# Editing a nanobody against a HypC/HybG/HupF family chaperone

The starting design was a nanobody (VHH) with no reliably defined position on its target, a bacterial hydrogenase formation chaperone of the HypC/HybG/HupF family. All structures and binding outcomes described here were computed, and none came from an assay.

Target sequence: MCLAVPAKIVAIEADTATIDVDGVRRPVNVSLVRDPKVGEYVIVHAGFAIQKWSESDVDEWRKIQEEMHSLE

Starting design: QVQLQESGGGLVQAGGSLRLSCAASGSDLSDSPFGWYRQAPGKEREFVATIFSDGVTPYADSVKGRFTISRDNAKNTVYLQMNSLKPEDTAVYYCAVFIKSPDRPGGYNPYWGQGTQVTVSS

Residues were numbered sequentially along each chain, without an antibody numbering scheme. Each mutant was made from the best design so far and compared with it.

## Phe52Leu

The first edit replaced the aromatic Phe52 in the binder's CDR2, whose contacts were still undefined, with the smaller leucine. The mutant ranked lower and was set aside. Its placement was also uncertain, so no contact could explain the drop.

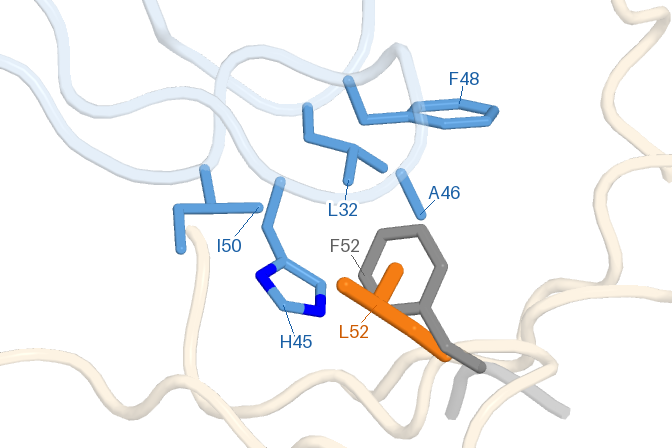
Phe52Leu near target Leu32, His45 and Phe48, with the old side chain gray, the new one orange and target residues blue. The close-ups each come from a single predicted structure, whose polar contacts are dashed; the description keeps to bonds found in a majority of the models.

## Pro58Tyr and Phe98Thr

This mutant paired Pro58Tyr in CDR2 with Phe98Thr in CDR3, neither position having known partners. Together the edits were expected to hurt binding. No dependable pose emerged, and their effects could not be separated.

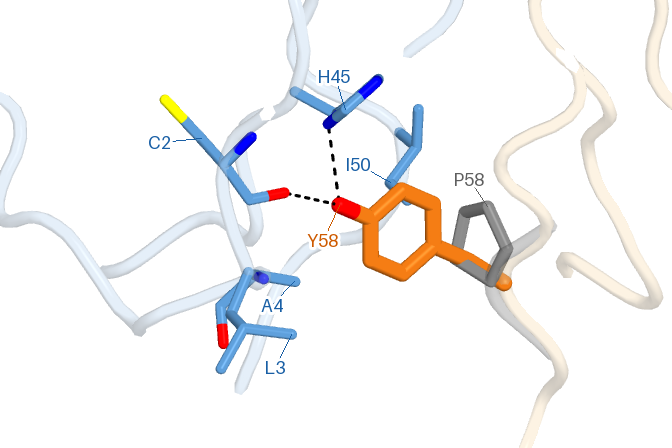
Pro58Tyr near target Cys2, His45 and Ile50, with the old binder laid onto the new pose.

## Phe52Ser

Phe52, still without assigned contacts, became a small, polar serine. This ranked below the starting design. The complex remained unresolved, although the results with leucine and serine both suggested that a large ring was useful here.

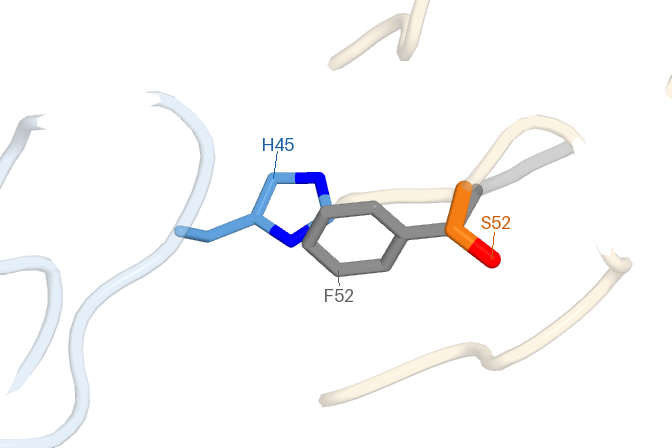
Phe52Ser near target His45, with the old binder laid onto the new pose.

## Phe52Tyr and Phe98Pro

Phe52Tyr added a hydroxyl to the ring, while Phe98Pro constrained the CDR3 backbone; neither phenylalanine had established contacts. The pair was predicted to hurt. With the pose still uncertain, either edit could have been responsible.

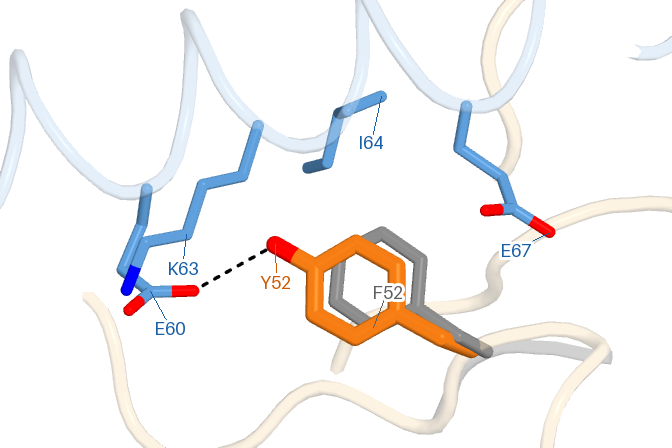
Phe52Tyr near target Glu60, Lys63, Ile64 and Glu67, with the old binder laid onto the new pose.

## Pro105Asn and Tyr108Phe

In CDR3, where contacts were likewise undefined, Pro105Asn loosened the backbone and Tyr108Phe removed a hydroxyl. The ranking stayed about level, and the starting design was retained. This mutant, too, found no convincing position on the target.

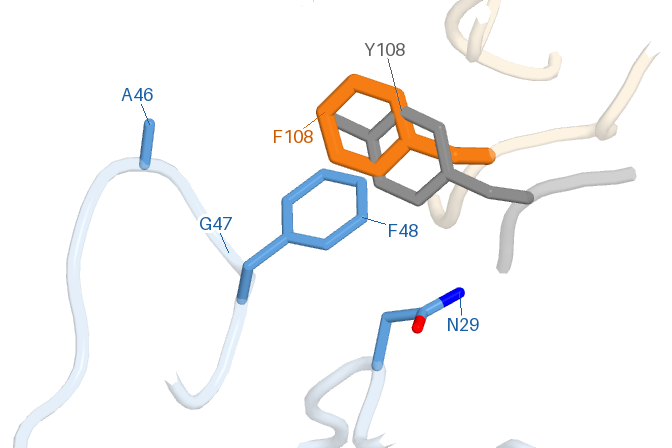
Tyr108Phe near target Asn29, Ala46, Gly47 and Phe48.

## Thr50Arg

Thr50 in CDR2, with no known partner, gave way to a long, positively charged arginine. The mutant ranked lower. Bulk or charge may have been unwelcome, but there was no trustworthy pose in which to check.

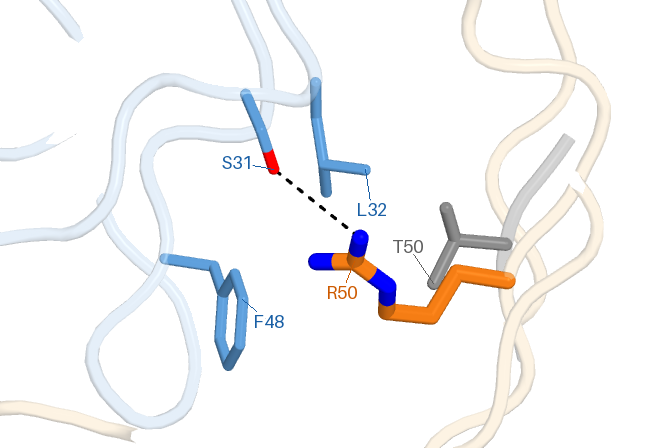
Thr50Arg near target Ser31, Leu32 and Phe48.

## Phe98His and Tyr108Phe

Phe98His introduced a smaller, more polar ring in CDR3, alongside Tyr108Phe; neither original residue had a defined contact. The mutant ranked higher and became the best design so far.

A credible pose now appeared, with binder His98 against target Phe48 and binder Phe108 against target Gly47 and Phe48. Rings plausibly suited this patch, since they can pack against another ring or lie over the backbone that glycine leaves exposed. Tyr108Phe had brought no gain alongside Pro105Asn, but neither of the present edits was tested alone, so the credit belonged to the pair.

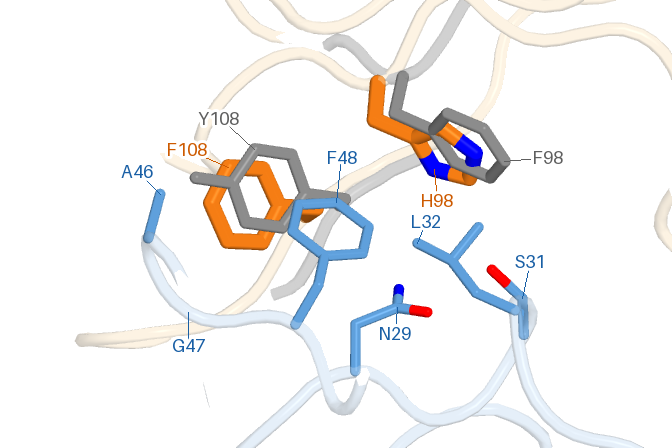
Phe98His and Tyr108Phe near target Leu32, Gly47 and Phe48.

## Val56Leu and Pro58Val

In the new pose, CDR2 residues Val56 and Pro58 rested on target His45 and Ile50, respectively. Replacing them with leucine and valine was expected to help, and both edits were carried forward.

Each new residue kept its predecessor's partner, so the contacts alone did not explain the gain. Leucine's longer reach or valine's branched shape may have fitted these target strand residues more closely.

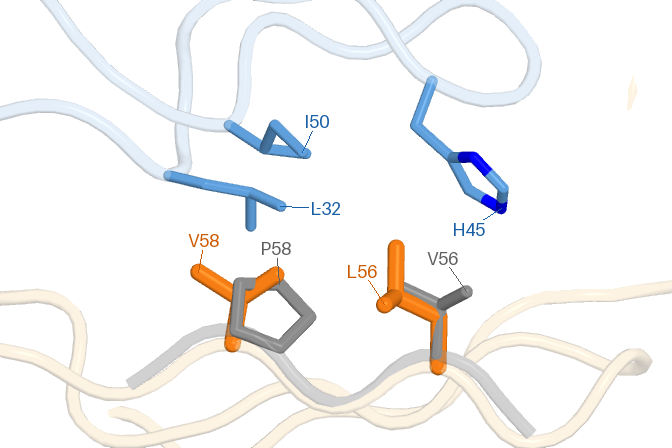
Val56Leu and Pro58Val near target Leu32, His45 and Ile50.

## Phe52Val and Val58Gly

Binder Phe52 now lay among target Leu32, His45, Ala46, Phe48 and Ile50, while binder Val58 also touched Ile50. Shrinking them to valine and glycine sent the mutant far down the ranking. It no longer had a well-defined pose, probably because the edits together stripped much of the nonpolar surface covering this patch.

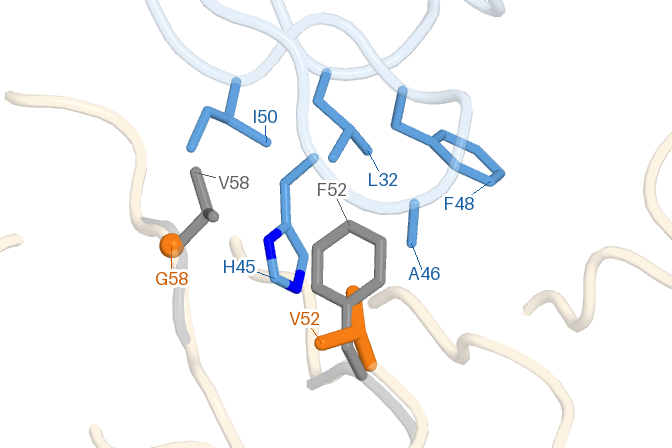
Phe52Val and Val58Gly near target Leu32, Phe48 and Ile50, with the mutant laid onto the earlier design's pose.

## Gly107Tyr

Gly107 in CDR3 made no lasting contact with the target and was replaced by tyrosine. The mutant ranked far higher, becoming the best design so far.

Tyr107 reached target Thr16 and Pro27, strand residues outside the patch around Phe48. Aromatic rings often pack well on proline, and this single edit probably worked by extending the interface onto additional surface.

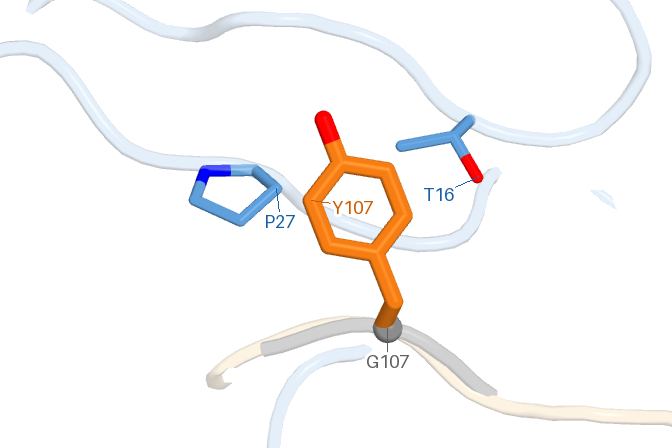
Gly107Tyr near target Thr16 and Pro27.

## Gly106Ile

The neighboring binder residue, Gly106, only grazed target Pro27. Changing it to isoleucine was expected to hurt considerably, and the edit was dropped.

Ile106 found no stable partner. The backbone of binder Tyr107 gained a hydrogen bond to target Asn29, but that residue lost Thr16, and binder Phe108 left target Gly47 and Phe48. Glycine probably permitted a loop shape that positioned both rings and that a bulky residue disturbed.

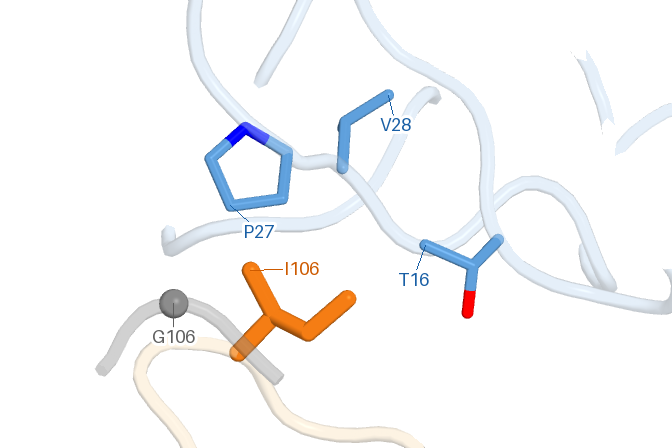
Gly106Ile near target Thr16, Pro27 and Val28.

## Phe108Ile

This edit exchanged binder Phe108, which lay against target Gly47 and Phe48, for isoleucine. The result ranked lower. Ile108 touched the same residues, suggesting that shape mattered: a branched chain may have covered this surface less well than a flat ring.

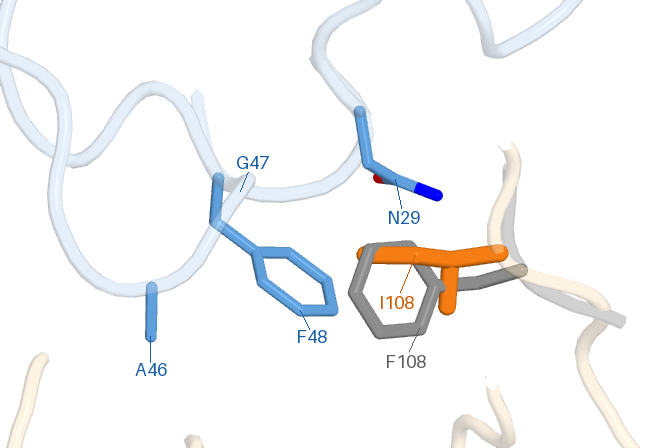
Phe108Ile near target Asn29, Ala46, Gly47 and Phe48.

## Phe52Asn

A polar asparagine replaced binder Phe52 amid target Leu32, His45, Ala46, Phe48 and Ile50. A steep fall in rank followed, and the binder's placement became uncertain again. This isolated edit supported the inference that the largely nonpolar site needed a large hydrophobic ring, in agreement with the earlier leucine and serine mutants.

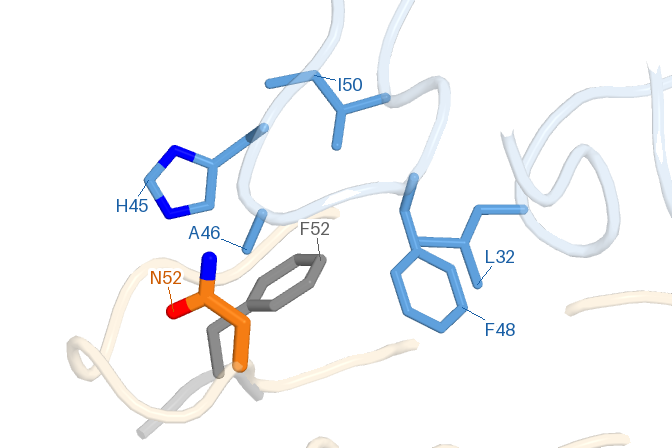
Phe52Asn near target Leu32, His45 and Phe48, with the mutant laid onto the earlier design's pose.

## Pro105Tyr and Gly106Leu

Binder Pro105 and Gly106, each in slight contact with target Pro27, became tyrosine and leucine. The combination ranked far below the best design so far.

Tyr105 settled against target Pro27 and Leu106 brushed target Gly47, but binder Phe108 lost its contact with Gly47. As with Gly106Ile, replacing the glycine may have distorted the loop, although Pro105Tyr could also have contributed.

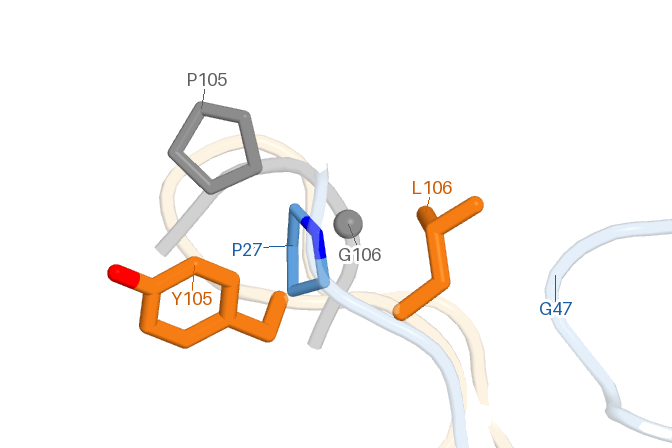
Pro105Tyr and Gly106Leu near target Pro27 and Gly47.

## Thr50Met and Leu56His

In CDR2, Thr50 touched target Leu32 and Leu56 touched target His45. Substituting methionine and histidine, respectively, was expected to hurt.

Met50 contacted both Leu32 and Phe48, and His56 remained on His45. Target Leu32 gained binder Val58 as a partner but lost binder Phe52. The longer residue at position 50 may have crowded Phe52, which would fit the earlier arginine result, though a cost from His56 could not be excluded.

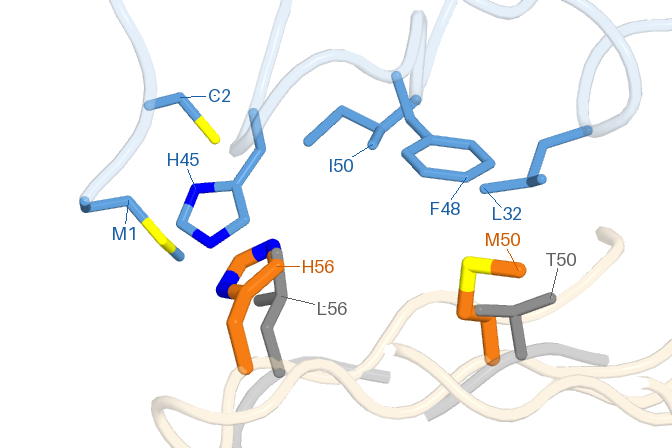
Thr50Met and Leu56His near target Leu32, His45, Phe48 and Ile50.

## Leu56Val and Tyr107Gly

These edits restored the starting residues in place of binder Leu56, on target His45, and binder Tyr107, on target Thr16 and Pro27. The mutant ranked much lower.

Val56 still met His45, whereas Gly107 had no persistent contact. Given the large effect of Gly107Tyr alone, losing the ring probably explained much of the fall.

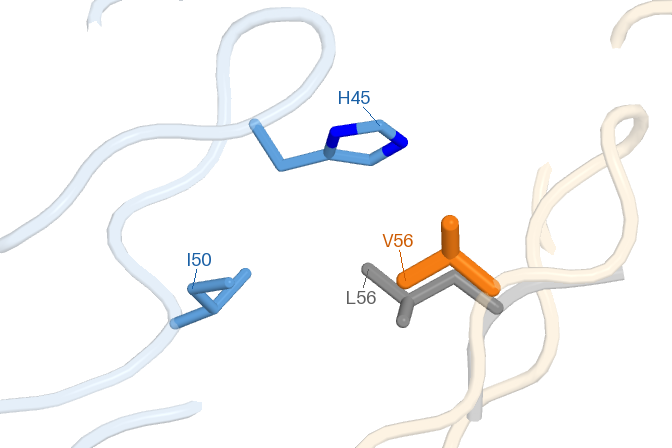
Leu56Val near target His45 and Ile50.

## The final design

The best design overall carried Val56Leu, Pro58Val, Phe98His, Gly107Tyr and Tyr108Phe. It ranked far above the starting design, and its interface was predicted with moderate confidence.

Final sequence: QVQLQESGGGLVQAGGSLRLSCAASGSDLSDSPFGWYRQAPGKEREFVATIFSDGLTVYADSVKGRFTISRDNAKNTVYLQMNSLKPEDTAVYYCAVHIKSPDRPGYFNPYWGQGTQVTVSS

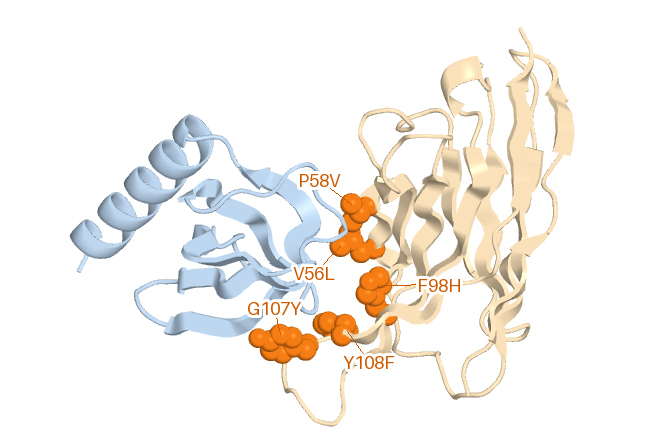
The whole final complex, with the target pale blue, the binder pale orange and side chains that differ from the start shown as orange spheres.

## What the target wanted from a binder

The predictions favored aromatic and nonpolar packing on the surface formed by target Leu32 and His45 through Ile50. Binder Phe52 was central, with Leu56 on target His45 and Val58 on target Ile50 providing aliphatic support. In CDR3, the preferred arrangement placed His98 and Phe108 against target Phe48 and an aromatic Tyr107 on target Thr16 and Pro27, preceded by a flexible Gly106.

Binder Thr50 and framework Phe47 covered target Leu32, and Pro33 in CDR1 met target Phe48. Binder Asp54 formed a hydrogen bond with target His45, and framework Glu46 formed a salt bridge with target Arg34. Of these supporting residues, only Thr50 was varied, so the importance of the others remained untested.

The predictions argued against smaller or polar residues at binder position 52, long side chains at 50, bulk at 106, and removal of the rings at 107 or 108. New contacts did not pay off in the mutants where these rings or Phe52 lost their own.